# Mutating a helical minibinder against a MobA-like NTP transferase domain

A phenylalanine marked the point where a helix of the target gave way to a proline-rich loop. The target was a MobA-like NTP transferase domain-containing protein from Acidobacteriota, and an 83-residue minibinder met this site with two helices. All structures and outcomes here were computed rather than measured, with each effect judged by comparing predicted interfaces.

Target sequence: MNRLTEELNSSEGSASRSLPADSRLLTPNSVTAIILAAGRSERMGAFKPLLSFGRKTVIETCIEHIRAGGIENVVVVLGPRAEDVKEQLKNSGVTFVINPDAASEMSASIACAVRHLSLETKAVVITPADHPAVPSEVIATIVNEWQRGARLIVPTWNERGGHPVLIDLSFRDELLSLDPRRGLKVLFDAHRDEVRRVPVDSNFIARDMDTWDDYRALHEEVFGVPPPKPMFRGQK

Starting binder: SLEREVREYKAEMPRDTAMLYAKLAELINKYIAHGGTNRKDRDEIIEMIPFSQEYIQGMQQDYQVLYEEWEEEMRRTGGSPRR

Co-folded model of the target and the binder:
Amino acid sequence: MNRLTEELNSSEGSASRSLPADSRLLTPNSVTAIILAAGRSERMGAFKPLLSFGRKTVIETCIEHIRAGGIENVVVVLGPRAEDVKEQLKNSGVTFVINPDAASEMSASIACAVRHLSLETKAVVITPADHPAVPSEVIATIVNEWQRGARLIVPTWNERGGHPVLIDLSFRDELLSLDPRRGLKVLFDAHRDEVRRVPVDSNFIARDMDTWDDYRALHEEVFGVPPPKPMFRGQK
Amino acid sequence: SLEREVREYKAEMPRDTAMLYAKLAELINKYIAHGGTNRKDRDEIIEMIPFSQEYIQGMQQDYQVLYEEWEEEMRRTGGSPRR
């Protein structure tokens, strides 16, 4: 379970008492997805967002599912491998934001993205780049809950919270000031009564990809086979 | 060794091909079970077909490269199996 999942699982579900917002229009620009791709892949020794996942990369699959779920605007937060990711995604129509501090926590990457959002953005969907199998239906479900007035939304499977989450930008200042050690947990704990926990029919919302075995198992589950073997004989 | 890698690829190709066929059969049965009209089920099948073709082609290409390297090594050493 990654840091975002831990933060969400510590925010136990409660009935929201927040007043519903005014009727919300979903326009192409009202929701922006933030994909967090600035981390180091120390345990795997490989840069996870660029690993193959079927006919695409992990990060391309994330983008595809986000867009199929109804979110057009995608911001990708990059770190050490920024140029490789930009080349891979050059025709994807995403916005790149650089977090220059390779040692920083995920909260710094979130703040970098939030500073660059257009004024038209009313809510953000936040996901790490290493959950490529999350179905587009999950994306659509959490956006629908926002349209119905929820401001803090966490998908759950077997009562465990996962990714992606949705946060209304009425919390913009809190997103800009997250405690680096506690991250989104601070925000969700402070507003526990408002958190809408939405049951979904997919365990992929909480499926970590931290090791080579995790990656192979995930690829095999989705495609029936392990990832293709690389042909880099001189670089092994 | 090259010989070991060649043997492993030779064994893996029919196994992985069977796994791809089994996955396609699973997806097709799900689509039929849901009435043959579910767009998500259909799209999974549509994406799986070119992936399977490319996967099989990639394995065949990798095997060909590895086999040719092994043959060249065998020629340099007089064509005898190594121990």

Each variant was built on the reference, meaning the best design so far, and compared with it.

## D16L

With D16L, in the binder's first helix, the modelled interface improved. The aspartate had only grazed the target's V225 and P226, whereas leucine rested against P226. A nonpolar side chain probably suited this nonpolar stretch better than a charge. Although binder E12 lost its salt bridge to target K229, the variant became the reference.

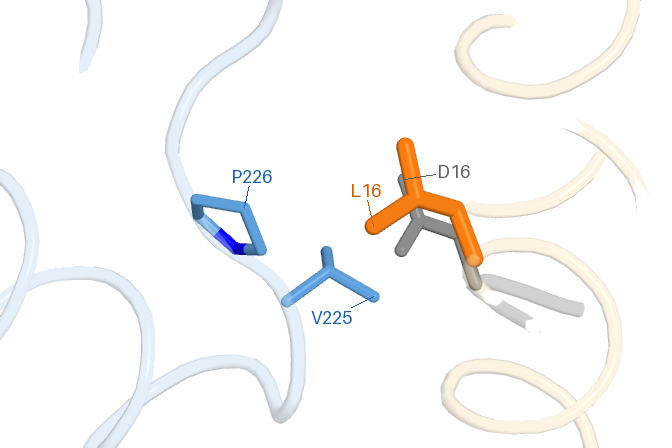
D16L beside target V225 and P226, with the old side chain gray, the new one orange and target residues blue. These views use one predicted model apiece and draw its polar contacts as dashes; the text goes by what most predictions agree on, which may be fewer bonds.

## F51L/E69R

The second-helix pair F51L/E69R ranked far worse. Binder F51 had nestled among target G54, R55, H219, F223 and V225, while E69 hardly reached target R233. The variant could not be placed reliably. Losing the well-surrounded ring seemed the likelier cause, but neither mutation was tried alone.

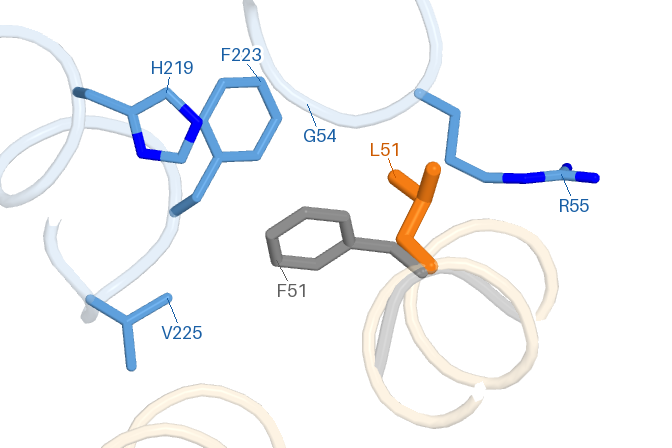
F51L laid onto the earlier pose, with target G54, R55, H219, F223 and V225.

## Y55I

Predicted binding was far weaker with Y55I. This second-helix tyrosine had lain against target V225 and P228 and hydrogen-bonded to the backbone of P226. Isoleucine gave no dependable pose, perhaps because a short, branched side chain offered neither the ring's reach nor a hydrogen-bonding group.

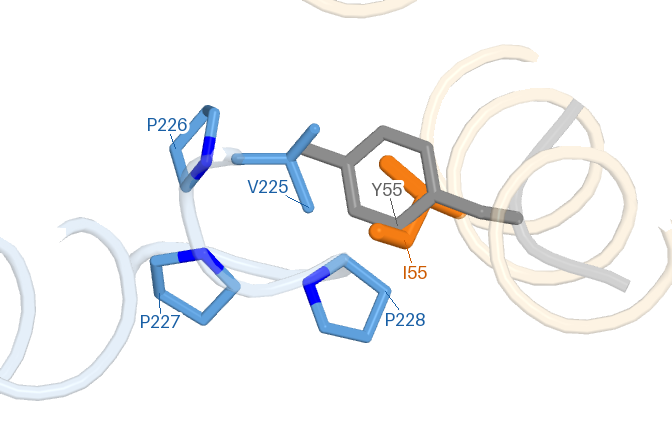
Y55I with target V225, P226, P227 and P228.

## S1D/F51Y/Q53Y

S1D/F51Y/Q53Y scored level with the reference and was not kept. Binder positions 1 and 53 made no lasting target contact before or after. Y51 retained most of the phenylalanine's neighbours and added a hydrogen bond to target H219, but lost V225, while binder D62 parted from target M231. The site appeared to tolerate another aromatic ring.

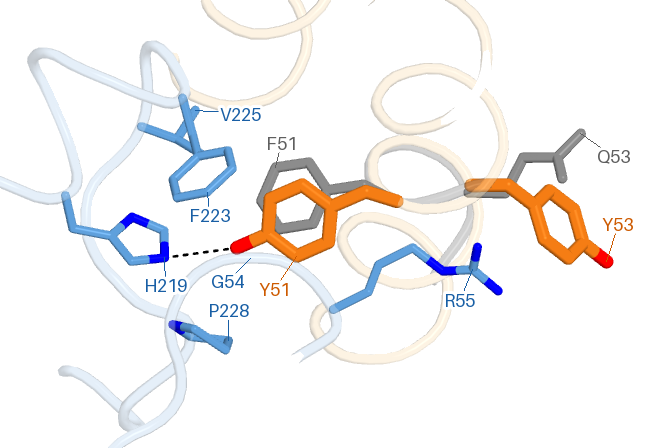
F51Y and Q53Y with target G54, R55, H219, F223, V225 and P228.

## K40Y

K40Y, in the second helix, scored far below the reference. The lysine had formed a salt bridge with target E137, and the variant had no trustworthy placement. A bulky, neutral ring was presumably a poor substitute for a flexible positive partner to that glutamate.

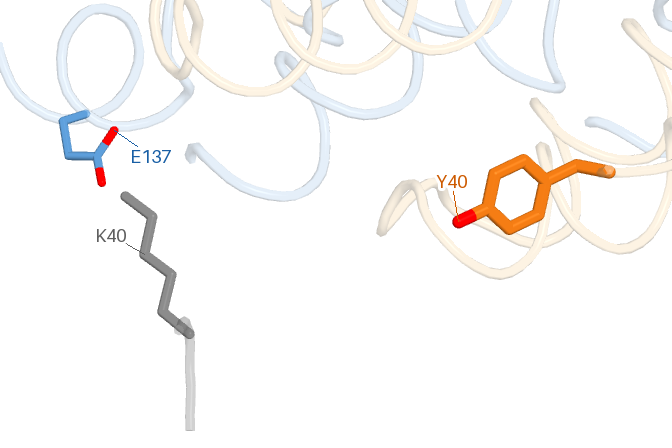
K40Y laid onto the earlier pose, with target E137.

## P50L/Q61H

The P50L/Q61H variant was expected to be a stronger binder, and both mutations were carried forward. Leucine leaned on target R55 as proline had, and binder E47 gained a salt bridge to that arginine. Position 61 had no steady partner in either form. Removing a proline may have made the second helix more regular, though the pairing left the credit uncertain.

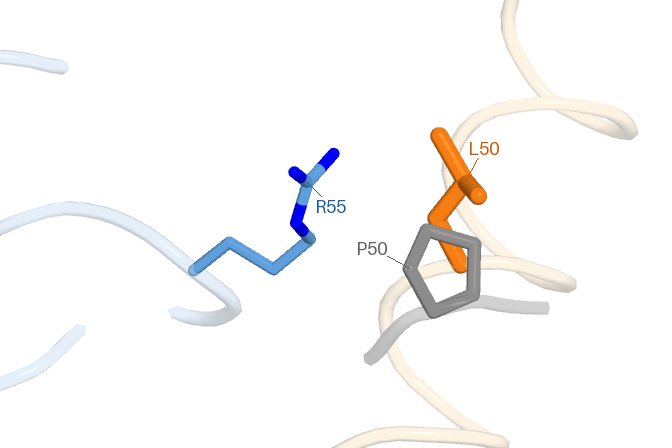
P50L beside target R55.

## Y9D

Y9D left the ranking essentially unchanged. The first-helix tyrosine had no persistent target contact in the reference, while aspartate formed a salt bridge with target K229. Such pairs can gain little when water competes for both charges, which may have applied here. Y9 stayed.

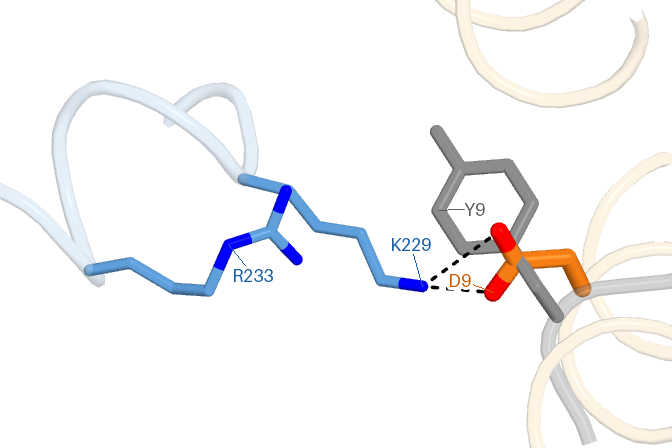
Y9D with target K229 and R233.

## E47Y/F51E

The modelled interface deteriorated sharply with E47Y/F51E, and no reliable pose emerged. One mutation removed the binder glutamate at 47 that had paired with target R55. The other put a charge where F51 had met target F223 and V225, among others. Either could have hurt, although the result again fitted a need for a ring at 51.

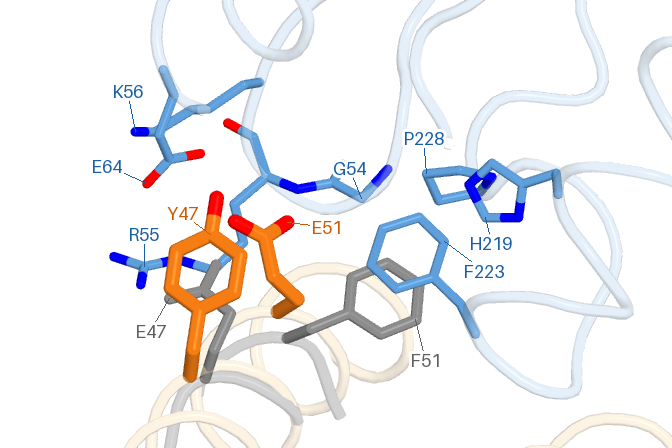
F51E and E47Y laid onto the earlier pose, with target residues including R55, H219 and F223.

## A25E/D62Q/P81R

A25E/D62Q/P81R ranked alongside the reference and was set aside. Binder positions 25 and 81 never engaged the target steadily. At 62, in the second helix, a glancing contact with target P230 gave way to equally faint ones with K229 and F232.

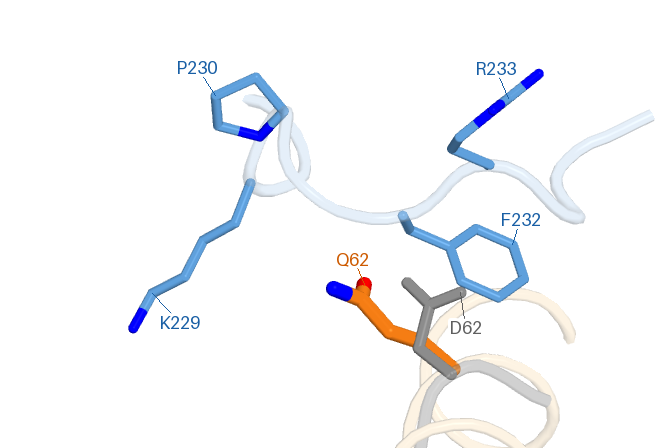
D62Q with target K229, P230, F232 and R233.

## L16I/K40R/Y55T

Predicted binding weakened with L16I/K40R/Y55T. Binder I16 met target V225 and F232 instead of P226. R40 still touched target E137, but traded the salt bridge for hydrogen bonds to S136 and the A68 backbone. T55 kept none of the tyrosine's contacts. The pose also shifted, bringing binder K23 against target V222. Losing the tyrosine plausibly outweighed the new contacts, but the effects could not be separated.

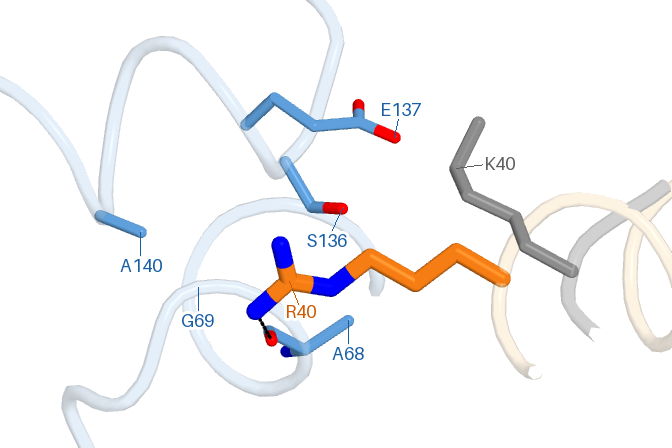
K40R with target A68, G69, S136, E137 and A140.

## K23E

K23E, in the first helix, ranked far worse. Glutamate still lay against target F223 and G224, but the lysine's hydrogen bond to the E221 backbone disappeared. The end of a helix exposes carbonyl oxygens, so this spot probably welcomed a positive hydrogen-bond donor and repelled an acid.

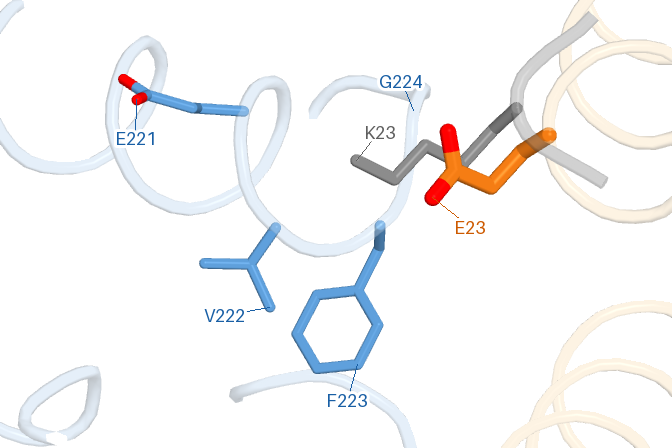
K23E with target E221, V222, F223 and G224.

## E47Y/Y55F

The E47Y/Y55F variant was expected to be a weaker binder. Y47 replaced the salt bridge to target R55 with a hydrogen bond to its backbone, and rested against R55 and F223. Binder F55 covered target V225, P227 and P228 but, lacking a hydroxyl, made no hydrogen bond to P226. Binder K23 also lost its bond to target E221. Extra packing apparently did not repay these polar losses.

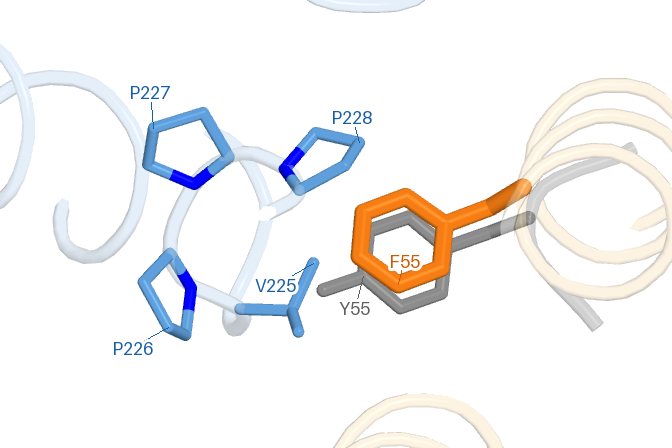
Y55F with target V225, P226, P227 and P228.

## E5Q

E5Q made no appreciable difference to predicted binding. Neither side chain at this first-helix position held a stable contact with the target, so removing the charge probably disturbed little. The reference remained D16L/P50L/Q61H.

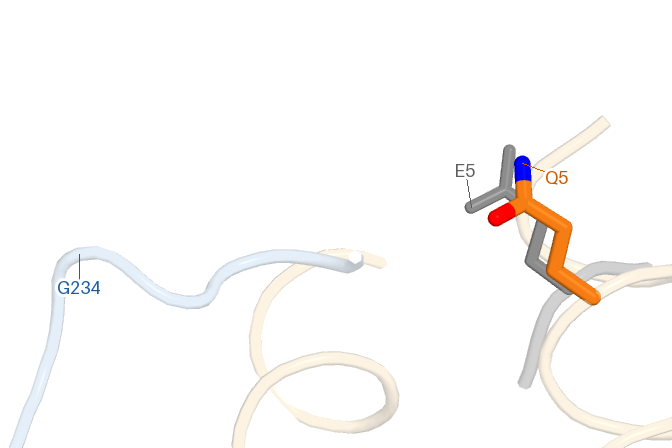
E5Q with target G234.

## P14E/M59E/D62N

P14E/M59E/D62N scored above the reference and replaced it. Binder position 14 stayed out of the interface, while 59, previously unengaged, formed a salt bridge with target K229. Where D62 had merely brushed target P230, N62 hydrogen-bonded to the backbone of P230 and F232 and lay against M231 and F232. Binder Y9 also settled against target K229 and F232, and binder H61 against target M231.

An amide can both donate and accept hydrogen bonds, which may have suited the loop backbone. Glutamine had not made these bonds, however, so side-chain length or the accompanying mutations probably mattered too.

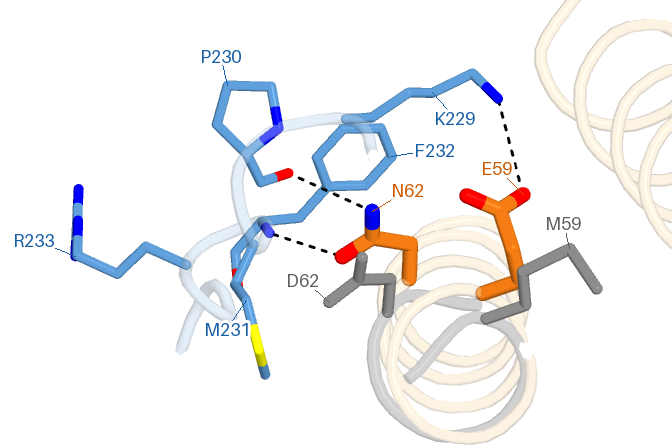
D62N and M59E with target K229, P230, M231, F232 and R233.

## M19T/Y55W/E59V

With M19T/Y55W/E59V, the modelled interface deteriorated greatly. W55 preserved the tyrosine's contacts, including the backbone hydrogen bond. Binder position 19 slipped from target V225 to G224, however, and position 59 exchanged its salt bridge for contact with target P228.

In the shifted pose, binder E5 paired with target R233, but binder Y9, K40 and H61 lost their packing against target K229, E137 and M231, respectively. Tryptophan's bulk or either accompanying mutation could have been responsible.

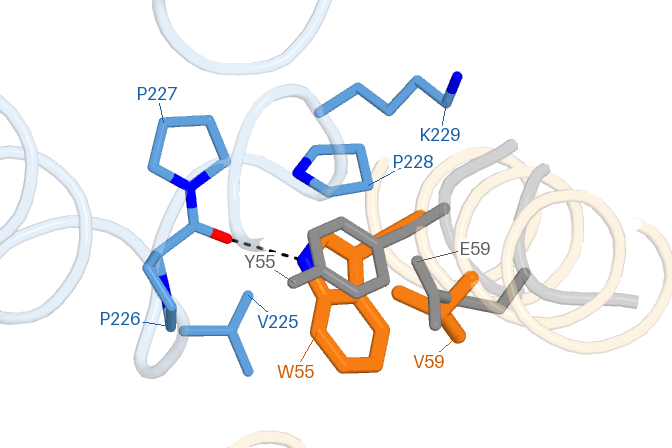
Y55W and E59V with target V225, P226, P227, P228 and K229.

## Y55L

Y55L scored far below the reference. Leucine still reached target P228 but lost V225 and the hydrogen bond to P226. Binder Y9 and L16 also came away from target K229 and P226, respectively, suggesting that the tyrosine had helped hold the loop against both helices.

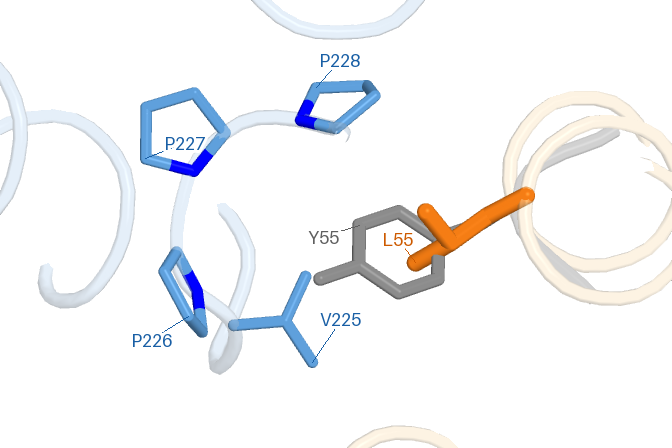
Y55L with target V225, P226, P227 and P228.

## The final design

The best design carried P14E/D16L/P50L/M59E/Q61H/D62N. It ranked far better than the start, and its interface was predicted with confidence.

Final binder: SLEREVREYKAEMERLTAMLYAKLAELINKYIAHGGTNRKDRDEIIEMILFSQEYIQGEQHNYQVLYEEWEEEMRRTGGSPRR

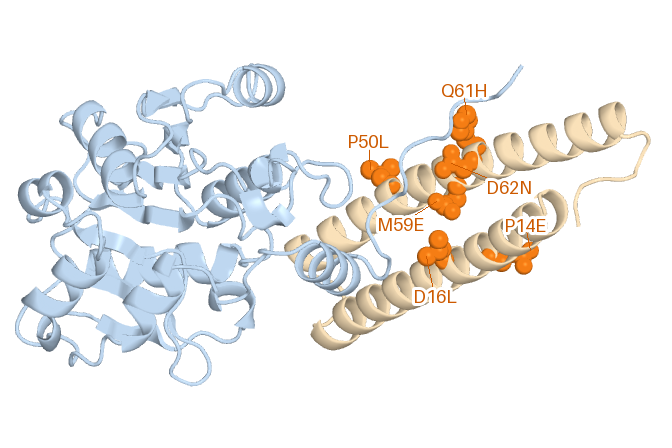
The final complex, with the target pale blue, the binder pale orange and side chains that differ from the start as orange spheres.

## What this target wanted from a binder

The predictions favored an aromatic centre: phenylalanine or tyrosine at binder position 51, against target R55, H219 and F223, and tyrosine at 55, combining ring packing with a hydrogen bond to the target's P226 backbone. Beside it, they preferred leucine to aspartate at 16, which joined binder M19 and L20 around target V225.

Around that centre, they favored lysines at binder positions 23 and 40, facing the target's E221 backbone and E137 side chain. With less certainty, because these were changed only in combination, they favored glutamate at 47 and leucine at 50 beside target R55, glutamate at 59 for target K229, and histidine at 61 and asparagine at 62 along the loop.

The changes to avoid, by these predictions, were nonaromatic side chains at binder positions 51 and 55, an acid at 23 and a neutral ring at 40.